# Stepwise Mutation of an Antibody Fv Against a DUF4911 Domain-Containing Protein

The target was a bacterial DUF4911 domain-containing protein.

Target sequence: MEKTKRFIMSREGIGFFKAILESYEEVALLTVLDGKRGDIQVIFPVCFEETVDGIIADMARFGIAFQEVADV

Starting antibody Fv, with heavy chain (HC) and light chain (LC) each numbered sequentially: VH: QVQLQQSRAELARPGASVKMSCKASGYTEVGEFEQWVKQRPGQALEWIGYIEASKISLKNNQKFKDKATLTADKSSSTAYMQLSSLTSDDSAVYYCARSDDLQQYWGQGTTLTVSS VL: DIVLTQSPAILSVTPGDSVSLSCRASQSVKHNVHWYQQRSHESPRLLITYYPLRLSGIPSRFSGNGSGTDFTLNINSVETEDFGMYFCQQHGNNPDTFGGGTKLEIK

In silico complex, binder last:
Amino acid sequence: MEKTKRFIMSREGIGFFKAILESYEEVALLTVLDGKRGDIQVIFPVCFEETVDGIIADMARFGIAFQEVADV
Amino acid sequence: QVQLQQSRAELARPGASVKMSCKASGYTEVGEFEQWVKQRPGQALEWIGYIEASKISLKNNQKFKDKATLTADKSSSTAYMQLSSLTSDDSAVYYCARSDDLQQYWGQGTTLTVSS
Amino acid sequence: DIVLTQSPAILSVTPGDSVSLSCRASQSVKHNVHWYQQRSHESPRLLITYYPLRLSGIPSRFSGNGSGTDFTLNINSVETEDFGMYFCQQHGNNPDTFGGGTKLEIK
């Protein structure tokens, strides 16, 4: 039903990602797990996976360094 | 200050190949996003493709699949674009651009002229 | 390919005027529209990405709005340094595409 992705991402990248997700209305929930480390979790319905993946891929085009990490 | 220096203007004959370069200086980290665009005189920009250097991944406009080859050399902070099987339609200014953490830098452009 | 149609093609104004530049997509690009400035004989310069974000160093007189298919770049109180070409771009749908541009010129 829902899928989770976790990232280490820069502070500016997190703000950018959050703004994009808010624009898409209820596509995903971004939770900051540790702000100093840039550790975030993104939760979304499986039916929105393609949209979320597209946003993530597009963020790289702005030179945002991020790394997907294993969910705890 | 990040600066992108592109290679100088090229004059080529139809059917030939050229390889252009885009060298970065004055920055601290590899893993940037490198893209290339084409602009014919008086026309809009046309996207060719990109390399995401940190993941060694490449995506291009399908229109340029057999025309343009993008590569990068991390040790010299230089990206390259090779154009093959040149025709007069390839005559344009070619720009490289690099994005790093929501900052975007552009080279000065390389003019390619393909003449018969 | 998504076609971006910019209007007007040419916009002649006096410094101090406020203007709006239009970009219309042939199908929805949601929020994925970006605005570039290109002054004569210069490389393009990214001004605004995803409508709500103005890049660092870009004057506050530049703003964007819109979503789906209709997008606008606003320039409040045009300054002499603002004259040049303006392009919209989308890159949420492969391939990336640019609009044909609007030339902002002095009246």

Both the structures and the changes in binding reported here came from computational models of the interface; nothing was measured.

## Step 1. HC F33R and HC Y50K

The first parent was the starting design, and the mutations F33R in CDR-H1 and Y50K in CDR-H2 were made together on HC. Predicted affinity was much lower, so the parent was kept. In the parent, HC Phe33 lay against target Ala60 and Arg61, and HC Tyr50 also rested on Arg61. The model could not place the variant reliably, so its new contacts are unknown. A likely reason for the loss is repulsion, since both mutations brought positive charge towards a positively charged target residue. The pair does not show which mutation mattered more.

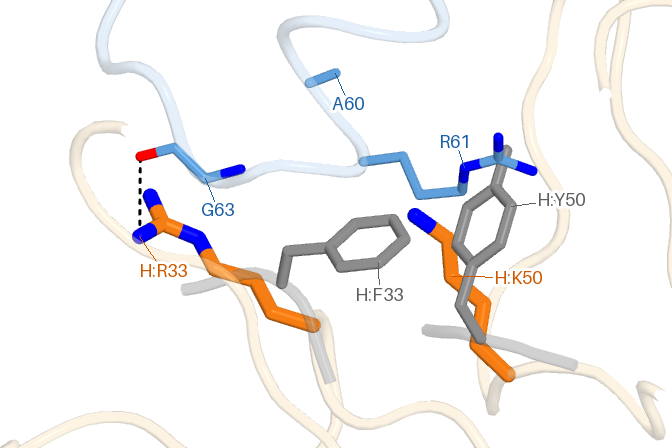
Close-up of HC F33R and Y50K, with the old side chains in gray, the new ones in orange and target residues Ala60, Arg61 and Gly63 in blue. Here and below, any dashes link polar atoms that lie close in one sampled model; the text goes by what most predictions agree on, which may be fewer bonds.

## Step 2. LC H31R

The mutation H31R, in CDR-L1, gave a higher predicted affinity and became the new parent. LC His31 had only packed against target Ser23. The Arg31 side chain made a hydrogen bond to the backbone of Ser23 and also packed on Tyr24, while the backbone of residue 31 hydrogen-bonded to Tyr24. The longer, more polar side chain probably suited this exposed edge better, because it could combine packing with a hydrogen bond.

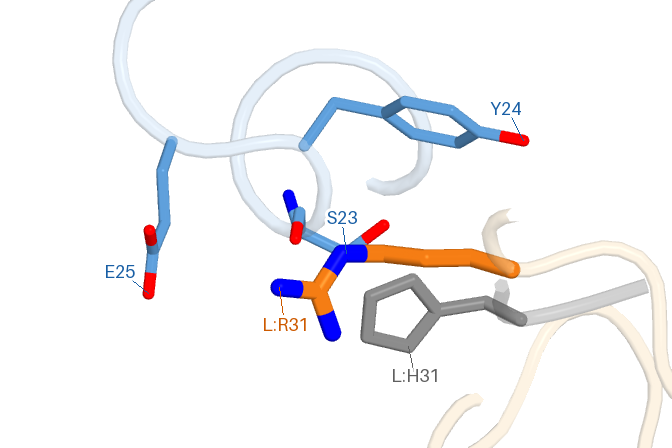
Close-up of LC H31R with target residues Ser23, Tyr24 and Glu25.

## Step 3. LC Y50F

With Y50F in CDR-L2, predicted affinity was essentially unchanged, and the parent stayed in place. LC Tyr50 had packed on target Phe16, Ile20, Tyr24 and Phe62 and hydrogen-bonded to Asp58. Phe50 lost that bond and packed on Ile20, Met59, Phe62 and Ile64 in a shifted pose. Elsewhere, HC Gln35 gained hydrogen bonds to Arg61, while HC Asp101 lost its bond to Ser10. Phe kept the aromatic ring but not the hydroxyl, and the gains and losses may have roughly cancelled.

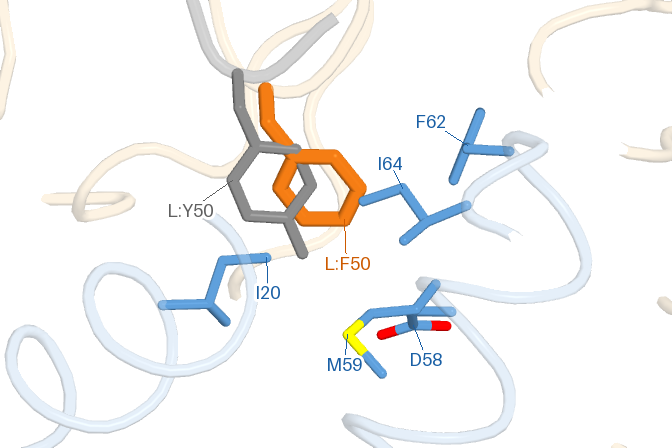
Close-up of LC Y50F, with the old binder laid onto the new pose, and target residues Ile20, Asp58, Met59, Phe62 and Ile64.

## Step 4. HC Y50R

Predicted affinity was much lower when Y50R was made alone in CDR-H2, and the mutation was not carried forward. HC Tyr50 had packed on target Arg61; the model found no dependable placement for the variant, leaving the contacts of Arg50 unresolved. As with Lys in step 1, a positive side chain facing Arg61 was probably repelled. This time no second mutation clouded the result.

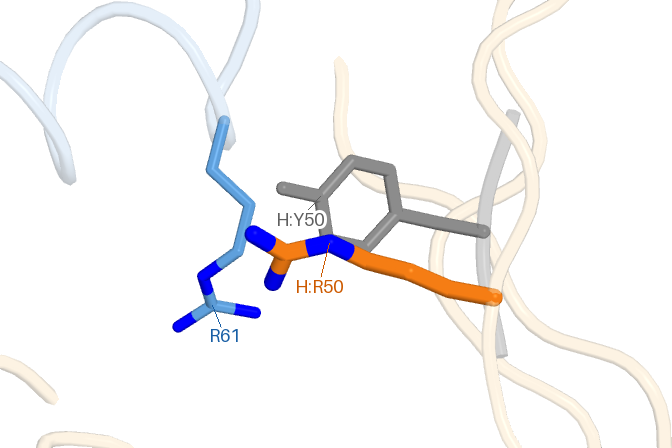
Close-up of HC Y50R with target residue Arg61.

## Step 5. LC Y50T

The mutation Y50T returned to CDR-L2 and brought a much lower predicted affinity, so the parent remained unchanged. The LC Tyr50 it replaced packed on target Phe16, Ile20, Tyr24 and Phe62 and bonded to Asp58. No trustworthy pose emerged for the Thr variant. Thr is far smaller than Tyr and has no ring, so it probably could not cover the same greasy surface.

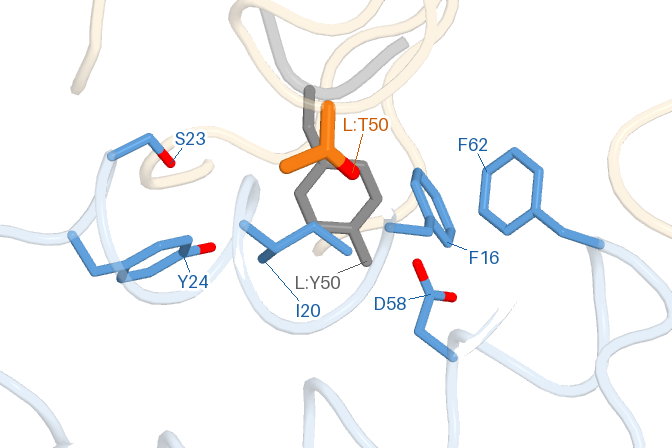
Close-up of LC Y50T, with the variant laid onto the earlier design's pose, and target residues Phe16, Ile20, Ser23, Tyr24, Asp58 and Phe62.

## Step 6. HC D101V and LC H34Y

Two mutations were combined here, D101V in CDR-H3 of HC and H34Y in CDR-L1 of LC. Predicted affinity fell to a much lower level, and neither was retained. HC Asp101 had hydrogen-bonded to target Ser10, packed on Glu12 and formed backbone-to-backbone hydrogen bonds with Phe62 and Gly63; LC His34 had only a slight contact with Phe62. The variant's placement was too uncertain to read. Val cannot make side-chain hydrogen bonds, which may have contributed, but the two effects cannot be separated.

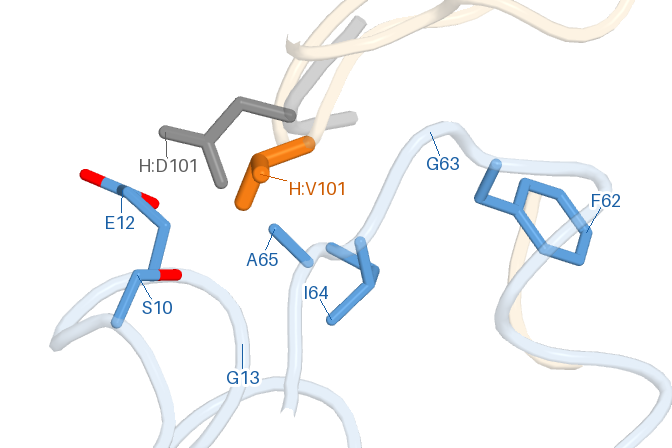
Close-up of HC D101V, with the variant laid onto the earlier design's pose, and target residues Ser10, Glu12, Gly13, Phe62, Gly63, Ile64 and Ala65.

## Step 7. LC R31K

For R31K, at the CDR-L1 position changed in step 2, predicted affinity was lower and Arg31 was kept. Lys31 still packed on target Ser23 and Tyr24, but the side-chain hydrogen bond to the Ser23 backbone and the backbone bond to Tyr24 were both gone. On HC, Asp101 lost its bond to Ser10 and Leu102 its packing on Glu12. Lys has the same charge as Arg, so charge alone was probably not what made Arg31 useful.

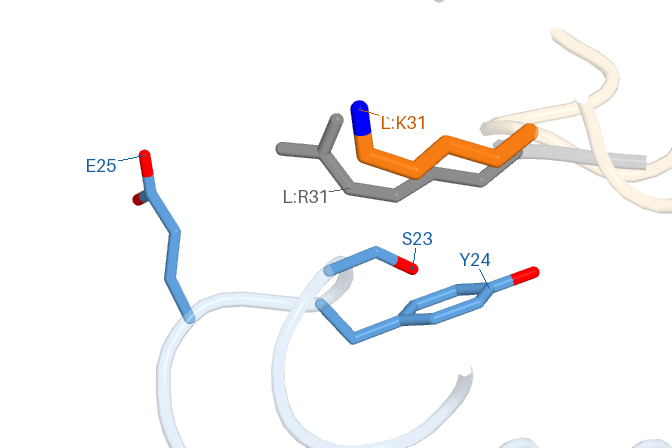
Close-up of LC R31K with target residues Ser23, Tyr24 and Glu25.

## Step 8. HC D101N

Predicted affinity was higher with D101N in CDR-H3, and the variant became the parent. HC Asp101 had bonded to target Ser10, lain against Glu12 and paired through its backbone with Phe62 and Gly63. In a shifted pose, Asn101 only grazed Gly63. HC Leu102 also lost contacts with Glu12 and Phe16, whereas HC Phe33 reached Ala57 and HC Gln35 bonded to Arg61. Asn is close to Asp in size but uncharged, so relief of repulsion from Glu12 is a plausible reason.

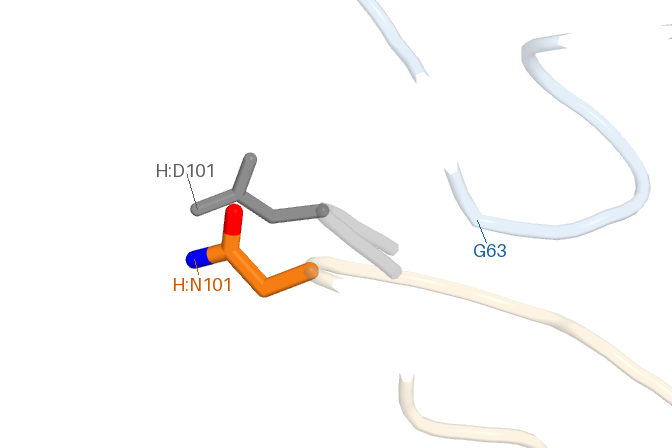
Close-up of HC D101N, with the old binder laid onto the new pose, and target residue Gly63.

## Step 9. LC P52F and LC H91F

The mutations P52F in CDR-L2 and H91F in CDR-L3 were made together on LC. They gave a higher predicted affinity and were both carried into the new parent. LC Pro52 had no steady target contact, whereas Phe52 packed on Ile20 and Ser23. At position 91, both His and Phe packed on Asp58 and Phe62. The pose shifted again: HC Asn101 regained contact with Glu12 and backbone pairing with Phe62 and Gly63, while HC Gln35 lost its contacts with Arg61. Added hydrophobic surface probably helped, though the share of each mutation is unknown.

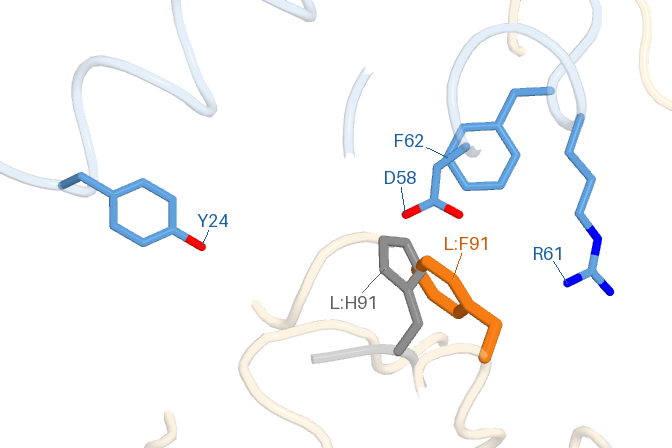
Close-up of LC H91F with target residues Tyr24, Asp58, Arg61 and Phe62.

## Step 10. LC Y50F

Y50F was made again, now on the step 9 parent. Predicted affinity was much lower, and LC Tyr50 was retained. Tyr50 had packed on target Phe16, Ile20, Ile55, Asp58 and Phe62 and hydrogen-bonded to Asp58. Phe50 kept most of this packing but lost the hydrogen bond and the Ile55 contact. The missing hydroxyl is the likeliest cause, although the same mutation had been neutral in step 3, so its cost appears to depend on the surrounding interface.

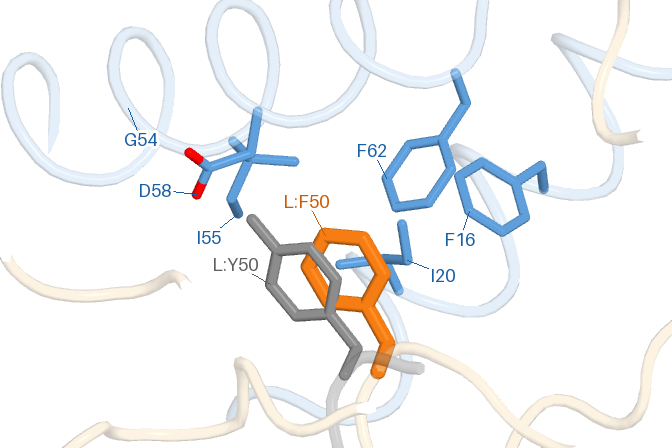
Close-up of LC Y50F with target residues Phe16, Ile20, Gly54, Ile55, Asp58 and Phe62.

## Step 11. LC F91Y

The CDR-L3 mutation F91Y produced a lower predicted affinity, and the parent was not replaced. LC Tyr91 kept the packing of Phe91 on target Asp58 and Phe62 and added Arg61. Other contacts moved both ways: HC Ser99 bonded to the Arg61 backbone, but LC Arg31 lost its bond to the Ser23 backbone and HC Tyr50 its packing on Arg61. The local contacts do not explain the drop.

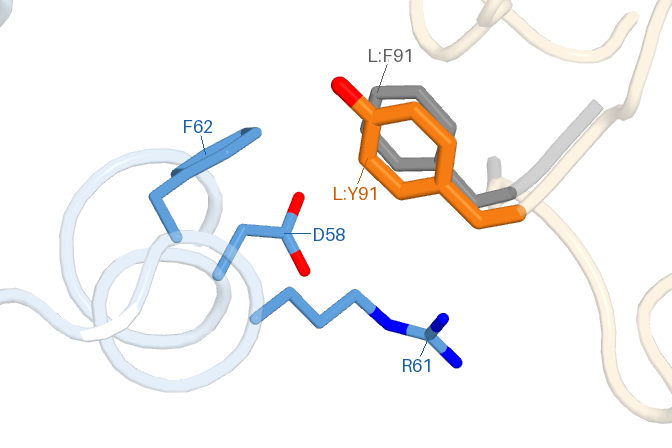
Close-up of LC F91Y with target residues Asp58, Arg61 and Phe62.

## Step 12. HC S99L and HC D100H

S99L and D100H, neighbors in CDR-H3, were introduced together on HC. The result was a lower predicted affinity, and the parent stood. Residue 99 packed on target Phe62 before and after, and residue 100 touched Phe62 and Gly63 only lightly in both cases. However, HC Asn101 and Leu102 lost their backbone hydrogen bonds with Phe62. The bulkier side chains may have disturbed the loop, but neither can be singled out.

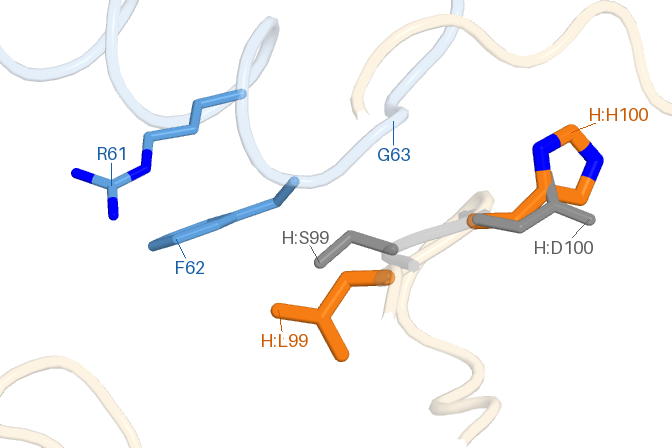
Close-up of HC S99L and D100H with target residues Arg61, Phe62 and Gly63.

## Step 13. HC F33D and LC Y50M

This step paired F33D in CDR-H1 of HC with Y50M in CDR-L2 of LC. Predicted affinity was much lower, and both were dropped. HC Phe33 had packed on target Ala60 and Arg61, which Asp33 scarcely touched. LC Met50 kept Phe16, Ile20 and Phe62 but lost Ile55 and both the packing and the hydrogen bond to Asp58. Losing an aromatic ring at each position probably hurt, in unknown proportions.

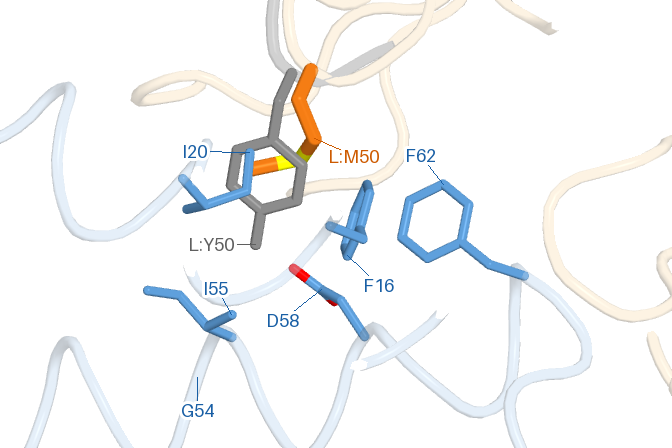
Close-up of LC Y50M with target residues Phe16, Ile20, Gly54, Ile55, Asp58 and Phe62.

## Step 14. LC R31N and LC F91Y

R31N in CDR-L1 was combined with F91Y in CDR-L3, both on LC. Predicted affinity was lower, leaving the parent as it was. LC Arg31 had hydrogen-bonded to target Ser23 and packed on Tyr24; the shorter Asn31 barely reached Tyr24. Tyr91 packed on Asp58 and Phe62 as Phe91 had, but LC Tyr50 exchanged its bond to Asp58 for one to Tyr24. F91Y alone had already lowered the prediction in step 11, so the part played by R31N remains unclear.

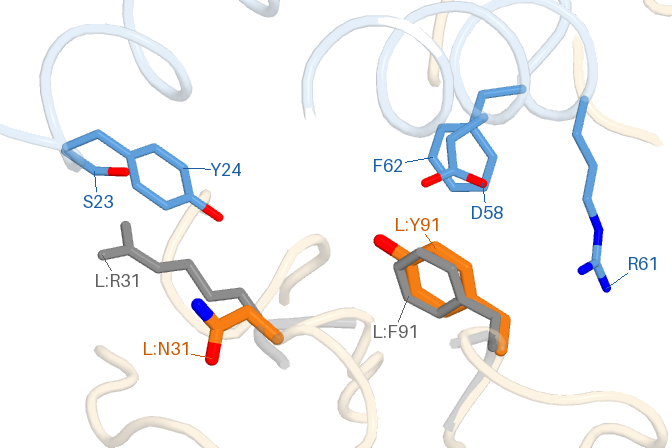
Close-up of LC F91Y and R31N with target residues Ser23, Tyr24, Asp58, Arg61 and Phe62.

## Step 15. LC Y50N

Y50N in CDR-L2 led to a much lower predicted affinity and was not adopted. Of LC Tyr50's contacts with target Phe16, Ile20, Ile55, Asp58 and Phe62, Asn50 kept only the packing on Ile20, and the hydrogen bond to Asp58 disappeared. Asn is polar but small and has no ring, so it probably could not replace the broad packing of Tyr.

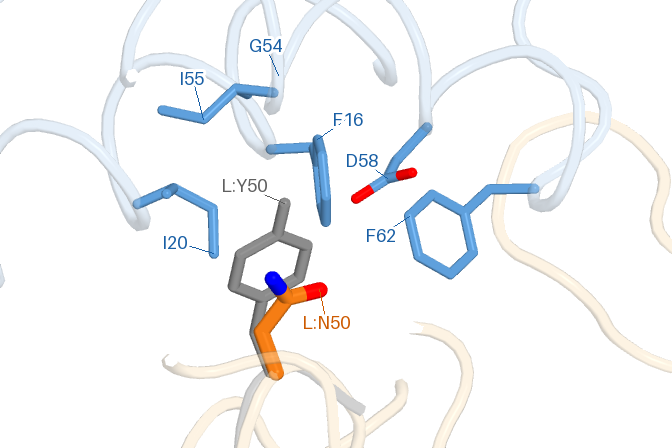
Close-up of LC Y50N with target residues Phe16, Ile20, Gly54, Ile55, Asp58 and Phe62.

## Final design and what the target favors

The best design was the parent from step 9, carrying HC D101N and LC H31R, P52F and H91F. Its predicted affinity was much higher than that of the starting design, with moderate confidence in the modelled interface.

Final sequence: VH: QVQLQQSRAELARPGASVKMSCKASGYTEVGEFEQWVKQRPGQALEWIGYIEASKISLKNNQKFKDKATLTADKSSSTAYMQLSSLTSDDSAVYYCARSDNLQQYWGQGTTLTVSS VL: DIVLTQSPAILSVTPGDSVSLSCRASQSVKRNVHWYQQRSHESPRLLITYYFLRLSGIPSRFSGNGSGTDFTLNINSVETEDFGMYFCQQFGNNPDTFGGGTKLEIK

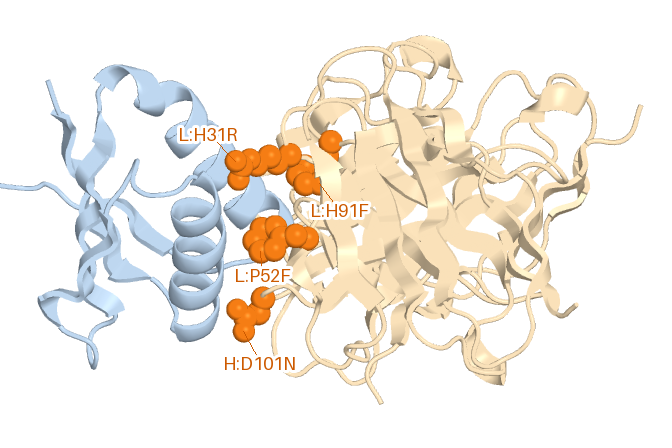
The whole final complex, with the target in pale blue, the binder in pale orange and the side chains that differ from the start as orange spheres.

The predictions favored an aromatic, hydrogen-bonding side chain at LC position 50, set among target Phe16, Ile20, Ile55, Asp58 and Phe62. Tyr served best there; Thr and Asn were much worse, Met was much worse alongside a second mutation, and Phe was tolerated only in the earlier parent. Near Ser23 and Tyr24, LC position 31 favored Arg over His and Lys.

Around target Arg61, the predictions favored keeping HC Tyr50 and avoiding positive charge. HC Phe33 also appeared worth keeping, though it was changed only in combination. Near Glu12, uncharged Asn was preferred to Asp at HC position 101. Phe at LC position 91 was preferred to Tyr, while the benefit of Phe at LC position 52 was seen only together with H91F. LC Asn32, bonded to Asp58, and LC Asp96, in a salt bridge with Arg61, were never varied; their modelled contacts suggest keeping them, but their importance is untested.